Interface mutants of a minibinder against a Paenibacillus LytTR family transcriptional regulator

The binder covered a largely helical surface of the target, a LytTR family transcriptional regulator from Paenibacillus. This surface comprised the C-terminal helical region, a short helix with its adjoining strand, and a glycine-containing loop. The binder was a 69-residue miniprotein with three helices.

Target sequence: MEYVSLLADHKGKTDVIQVKIADILYLSYIKTYRKVAFYTSDATYYFVGSKEHWTEVMNNSGGNFMDVDRHNSVNVMKVRRTETKPYYAYFEKFRRINELRCSMSARGYTDLEKELSVATKQQQKLVPILQ

Starting binder sequence: NAEAEADRIFDEESARLRRALRRRGASRRTINEGPLILRRQLEANPGSPAAQRRRARRLVRKLTEAFAQ

Folding the sequences together gives this model.
Amino acid sequence: MEYVSLLADHKGKTDVIQVKIADILYLSYIKTYRKVAFYTSDATYYFVGSKEHWTEVMNNSGGNFMDVDRHNSVNVMKVRRTETKPYYAYFEKFRRINELRCSMSARGYTDLEKELSVATKQQQKLVPILQ
Amino acid sequence: NAEAEADRIFDEESARLRRALRRRGASRRTINEGPLILRRQLEANPGSPAAQRRRARRLVRKLTEAFAQ
């Protein structure tokens, strides 16, 4: 539904490509590129700016992205599994070799799990209505 | 494959839900919570893609009515 215009190449030599916000799994600031990387299941896209700025842009455009690390912001809608120590968010239901993952701080993990658990509690209150 | 179709259904119906909640003046928090509940409901009730689409559309209507105040 909502789209952002991003580059397919960190050097900025390509045309701008429309990317669905729903397809973006997580953002990561890449110091060596001085750009934010936008990860999807199929490709990685890039644009200038800070991770904080792009998290705000995405959320103002209908996304639900959460800061989970100094460098990383995750699409809460796309998180399917998490791990602890080290803390990772995964975007596929079943573990697969070389699947994408987003590293998190312990605090980022706690915040993410809290957000996910709120939905569980709300669901329990709504069971009669959702039948 | 079946997982890819289920993901597409969830993405499409989440966008529908978010739009409906926004039109009804729901808070940002409510707009974000709705799709998470939708995902949990769809996962708790497995079925064919057609059955999942029907369930998702029904849930969108009910969640919109329940949350939009």

All structures and mutational effects came from computation, and none was measured experimentally. Each mutant was made from and compared with the reference, meaning the best design up to that point, which was initially the starting binder. All mutations were in the binder.

(1) R18Q replaced Arg18 in helix 1, which lay against target Gly62 and hydrogen-bonded to the backbone of Gly62 and Gly63. The mutant ranked worse and was not kept. It could not be placed reliably on the target, but the shorter, neutral glutamine may have reached this loop less well.

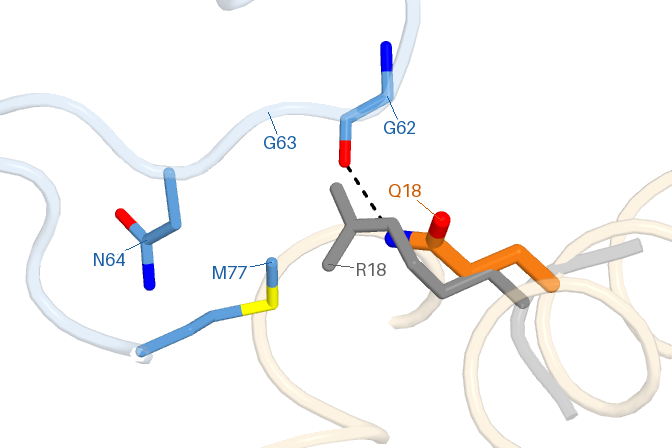
R18Q near target Gly62, Gly63, Asn64 and Met77, with the old side chain in gray, the new one in orange and target residues in blue. Only one of the repeated predictions is pictured each time, with dashes for its possible hydrogen bonds; the text goes by what most predictions agree on, which may be fewer bonds.

(2) K62V changed Lys62 in helix 3, which rested on target Leu130. Predicted binding was weaker, and lysine was retained. No dependable model of the complex emerged, although valine might have suited this site poorly because it has no polar group.

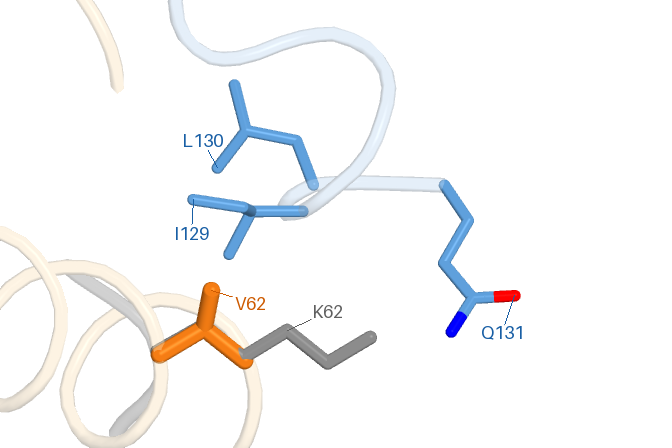
K62V beside target Ile129, Leu130 and Gln131.

(3) R29H altered Arg29 in helix 2, which only grazed target Val118. The mutation was computed to be unfavorable and was dropped. The mutant's binding geometry was uncertain, and so slight an original contact did not explain the loss.

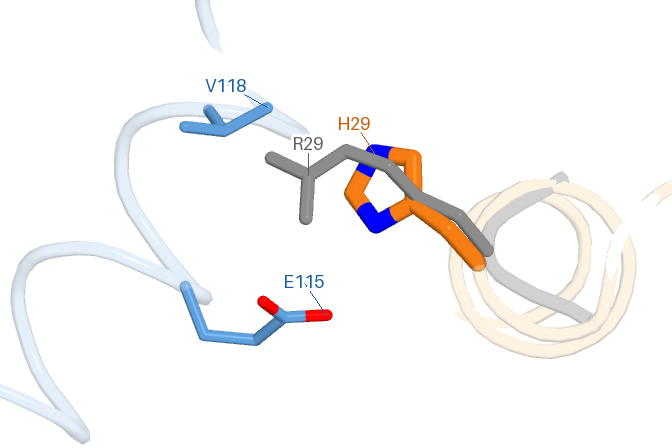
R29H with target Glu115 and Val118.

(4) P35V replaced Pro35 in helix 2, which sat against target Met77. The ranking was essentially unchanged, so proline stayed. Val35 still touched Met77. Binder Asn32 gained contact with Met77 and binder Arg39 a hydrogen bond to the target Val76 backbone, while binder Arg18 lost its bond to Gly63. Either small nonpolar residue apparently served here.

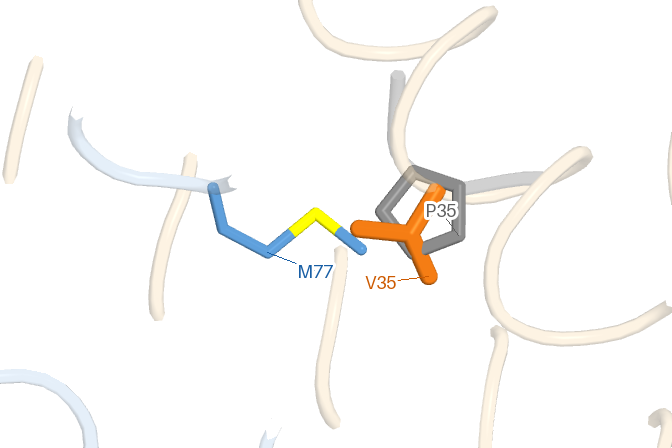
P35V next to target Met77.

(5) R29F put an aromatic ring in place of Arg29, at its marginal contact with target Val118. The mutant ranked far worse and was discarded, with no reliable bound structure. Since histidine had also been unfavorable, arginine's charge may have mattered, perhaps through longer-range attraction to target Glu115, but the contacts did not establish this.

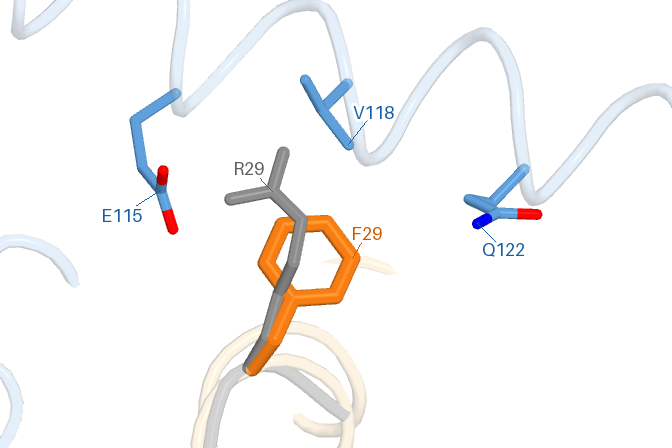
R29F superimposed on the earlier design's pose, with target Glu115, Val118 and Gln122.

(6) R39G removed the side chain of Arg39 in helix 2, which hydrogen-bonded to the backbone of target Met77 and Val79 and leaned on Arg80 despite their like charges. This was predicted to weaken binding greatly and was not adopted. The mutant's contacts could not be assigned. Glycine presumably forfeited the side-chain interactions, and its flexibility may also have destabilized the helix.

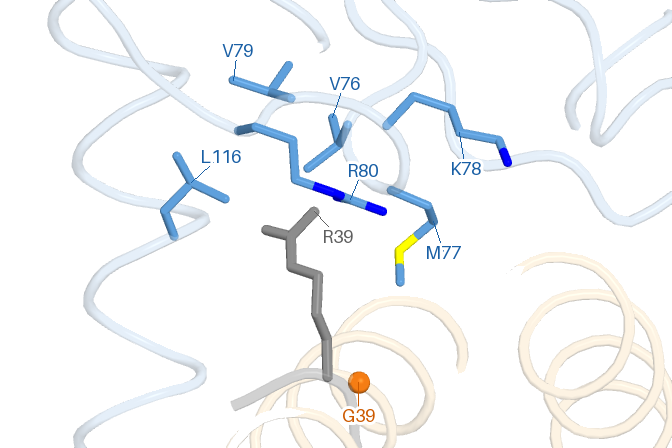
R39G with target Val76 through Arg80 and Leu116.

(7) E43Q neutralized Glu43 in helix 2, which formed a salt bridge with target Arg80. The modelled interaction got weaker, and the reference stood. Although the complex was not confidently modelled, an amide cannot form a salt bridge, making the lost charge a likely cause.

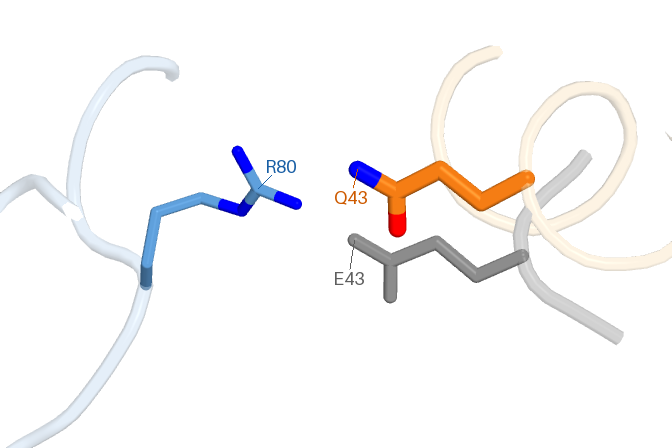
E43Q beside target Arg80.

(8) A15S added a hydroxyl to Ala15 in helix 1, which had no consistent target contact. The mutant ranked about the same and was not kept. Ser15 brushed target Met1 and binder Asp11 gained contact with target Ala22, while binder Arg18 lost its hydrogen bond to Gly63. The position seemed too peripheral to matter much.

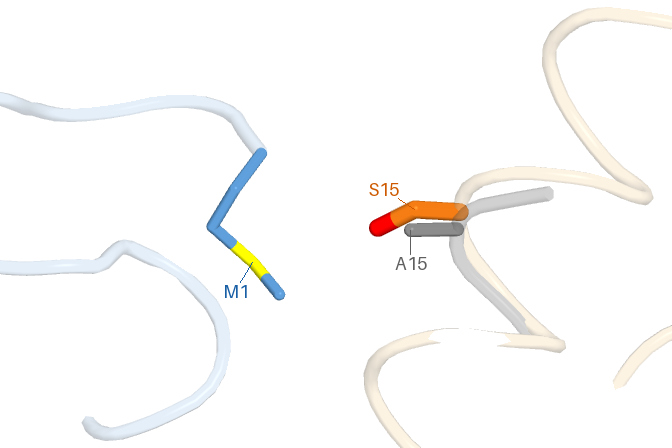
A15S near target Met1.

(9) D11H replaced Asp11 in helix 1, which paired with target Lys78 while lying near the like-charged target Asp23. Predicted binding was much weaker, so aspartate remained. No trustworthy bound arrangement was obtained. Losing the salt bridge probably outweighed any relief of repulsion.

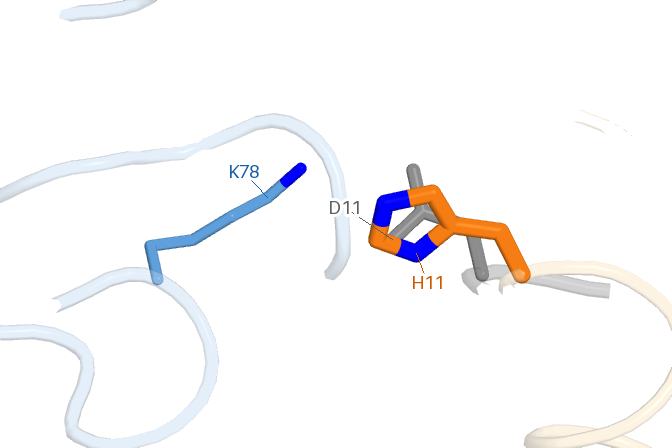
D11H with target Lys78.

(10) E43D shortened Glu43, a salt-bridge partner of target Arg80, by one methylene group. The mutant ranked far better and became the reference. Asp43 kept the bridge, and binder Asp11 gained contact with target Ala22. Binder Arg39 came near the like-charged target Lys78 and lost its hydrogen bond to Met77. The shorter acid may have held Arg80 more favorably in this background, but the contacts did not explain so large a gain.

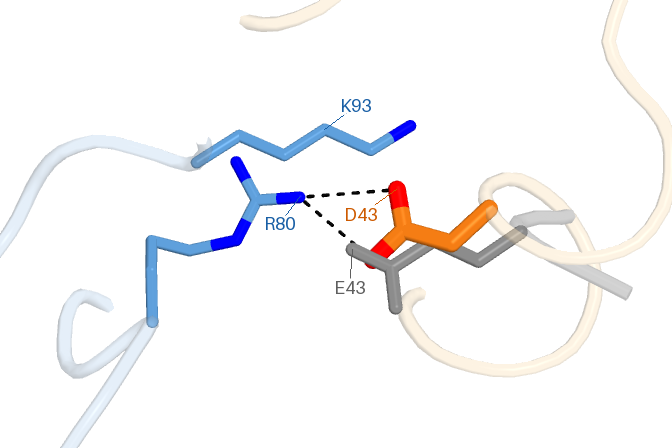
E43D with target Arg80 and Lys93.

(11) R40T changed Arg40 in helix 2, which lay along target Thr120 and Gln123 and hydrogen-bonded to the former. The mutation was predicted to weaken binding and was set aside. Thr40 touched only Gln123, suggesting that it was too short to reach Thr120.

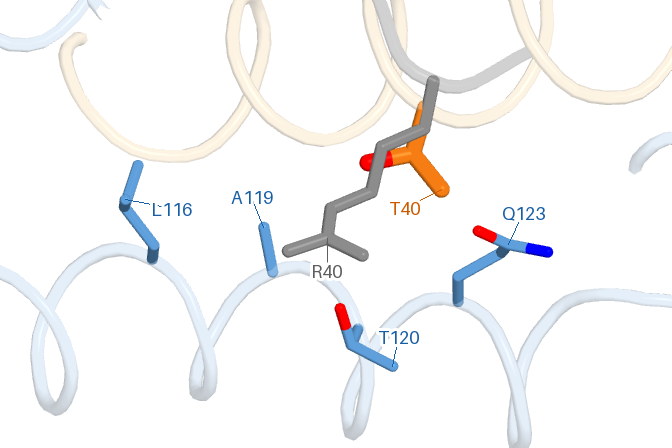
R40T with target Leu116, Ala119, Thr120 and Gln123.

(12) E33L replaced Glu33 in helix 2, which rested against target Gln122. The modelled interaction got much stronger, and the mutation was carried forward with E43D. Leu33 contacted target Val118, Ala119 and Gln122. Binder Phe67 also reached Gln122, while binder Arg58 lost a hydrogen bond to the target Leu130 backbone. Leucine probably covered the nonpolar patch at Val118 and Ala119 without the cost of burying a charge.

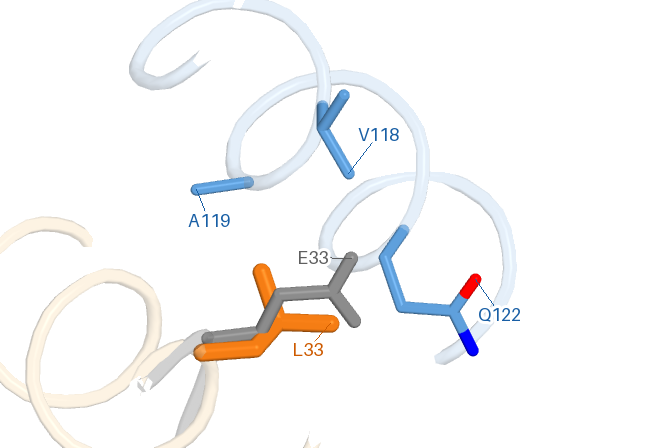
E33L beside target Val118, Ala119 and Gln122.

(13) D43T exchanged Asp43, ion-paired with target Arg80, for a neutral polar residue. The change was computed to be unfavorable and was not retained. Thr43 made a hydrogen bond to Arg80 in place of the salt bridge. Binder Phe10 lost contact with target Met77, and binder Arg40 traded a hydrogen bond to the target Leu116 backbone for one to Gln123. Together with E43Q, this suggested a preference for negative charge.

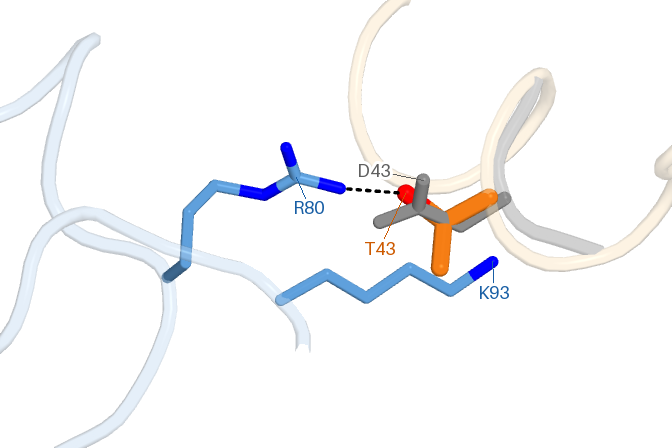
D43T with target Arg80 and Lys93.

(14) K62T replaced Lys62, which in this reference touched target Leu130 and hydrogen-bonded to the Gln131 backbone. Predicted binding was about the same, and lysine stayed. Thr62 lay against target Ile129 instead, and binder Arg40 gained contact with target Gln123. These contacts may have offset the losses. Threonine's hydroxyl could explain the contrast with valine, although the two were tested in different references.

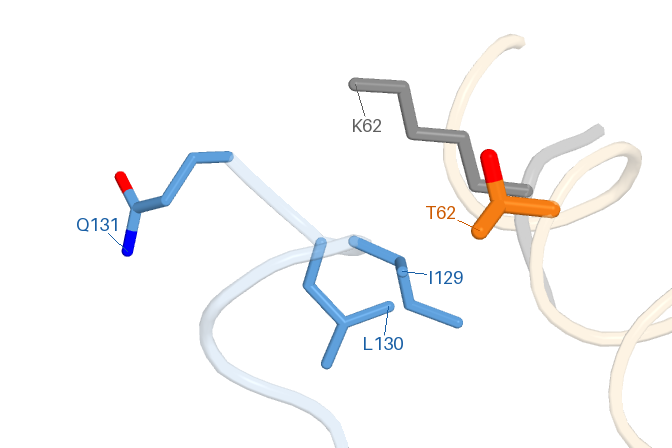
K62T beside target Ile129, Leu130 and Gln131.

(15) D11F substituted phenylalanine for Asp11, still bridged to target Lys78 and close to target Asp23. The mutant ranked far worse and was dropped. Phe11 contacted target Ala22, Met77 and Lys78, binder Asp7 gained a salt bridge to Lys78, and binder Arg58 hydrogen-bonded to the backbone of target Leu130 and Gln131. These additions apparently could not replace a carboxylate at position 11, consistent with D11H.

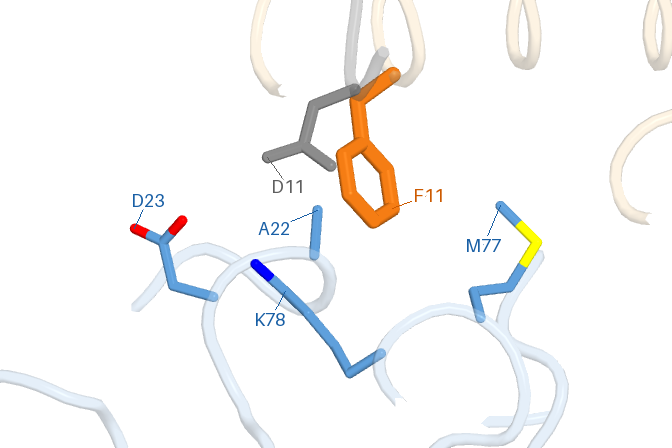
D11F with target Ala22, Asp23, Met77 and Lys78.

(16) D7E lengthened Asp7 in helix 1, which formed a salt bridge with target Arg80. The mutation was predicted to strengthen binding and entered the reference. Glu7 bridged to both Lys78 and Arg80, and binder Arg39 regained its hydrogen bond to the target Met77 backbone. The extra reach probably let one acid engage both basic residues.

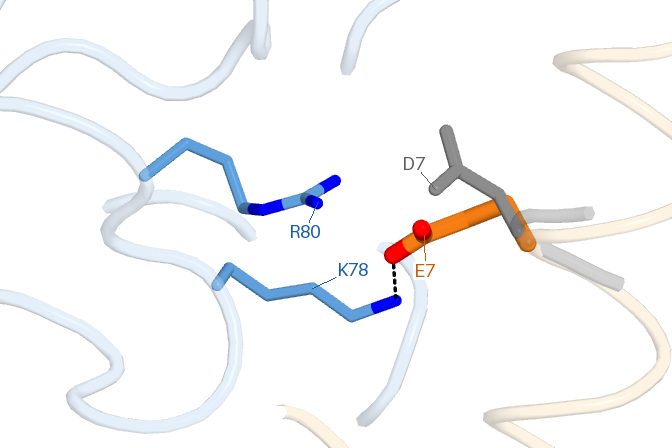
D7E with target Lys78 and Arg80.

(17) D43E restored glutamate in place of Asp43, which remained paired with target Arg80. The modelled interaction was essentially unchanged, and aspartate was kept. Glu43 formed the same salt bridge. Aspartate's earlier advantage thus seemed to depend on the background, which now included E33L and D7E, possibly because Glu7 also engaged Arg80.

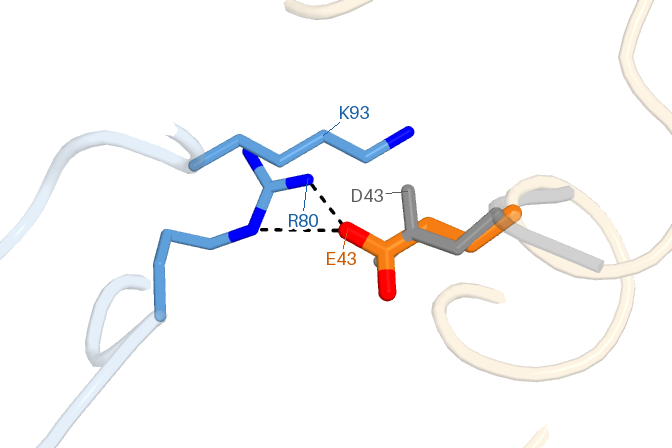
D43E with target Arg80 and Lys93.

The best design overall was D7E/E33L/E43D, which ranked far better than the start and had a confidently predicted interface.

Final binder sequence: NAEAEAERIFDEESARLRRALRRRGASRRTINLGPLILRRQLDANPGSPAAQRRRARRLVRKLTEAFAQ

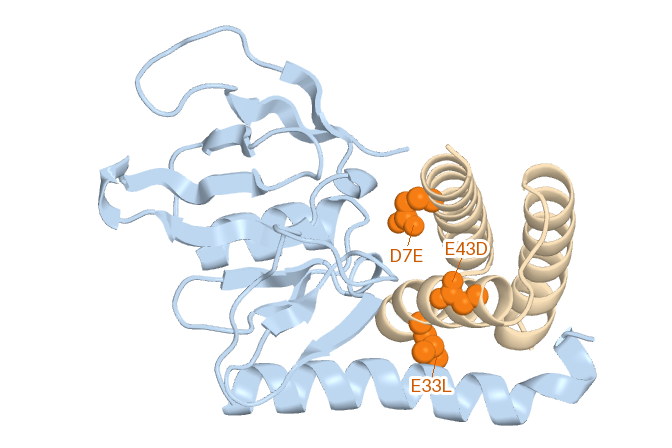
The final complex, with the target in pale blue, the binder in pale orange and the side chains changed by D7E/E33L/E43D as orange spheres.

Overall, the predictions favored acidic binder residues facing target Lys78 and Arg80: glutamate at position 7, aspartate at 11 and an acid at 43, where aspartate ranked at least as well as glutamate. They also favored leucine at 33, which joined binder Leu36 and Ile37 around target Ala119. Binder Phe10 and Pro35 covered target Met77, while binder Leu59, Leu63 and Phe67 covered target Leu130 and Leu126. Of these five, only Pro35 was varied, and it tolerated valine.

The predictions further favored keeping binder arginines at 18, 39 and 40, whose long side chains supplied hydrogen bonds, and at 29, despite its minimal contact. Binder position 62 accepted lysine or threonine. The changes to avoid were neutralizing the acids at 11 or 43, even in exchange for more packing, shortening the hydrogen-bonding arginines, and placing an aromatic ring at 29 or valine at 62.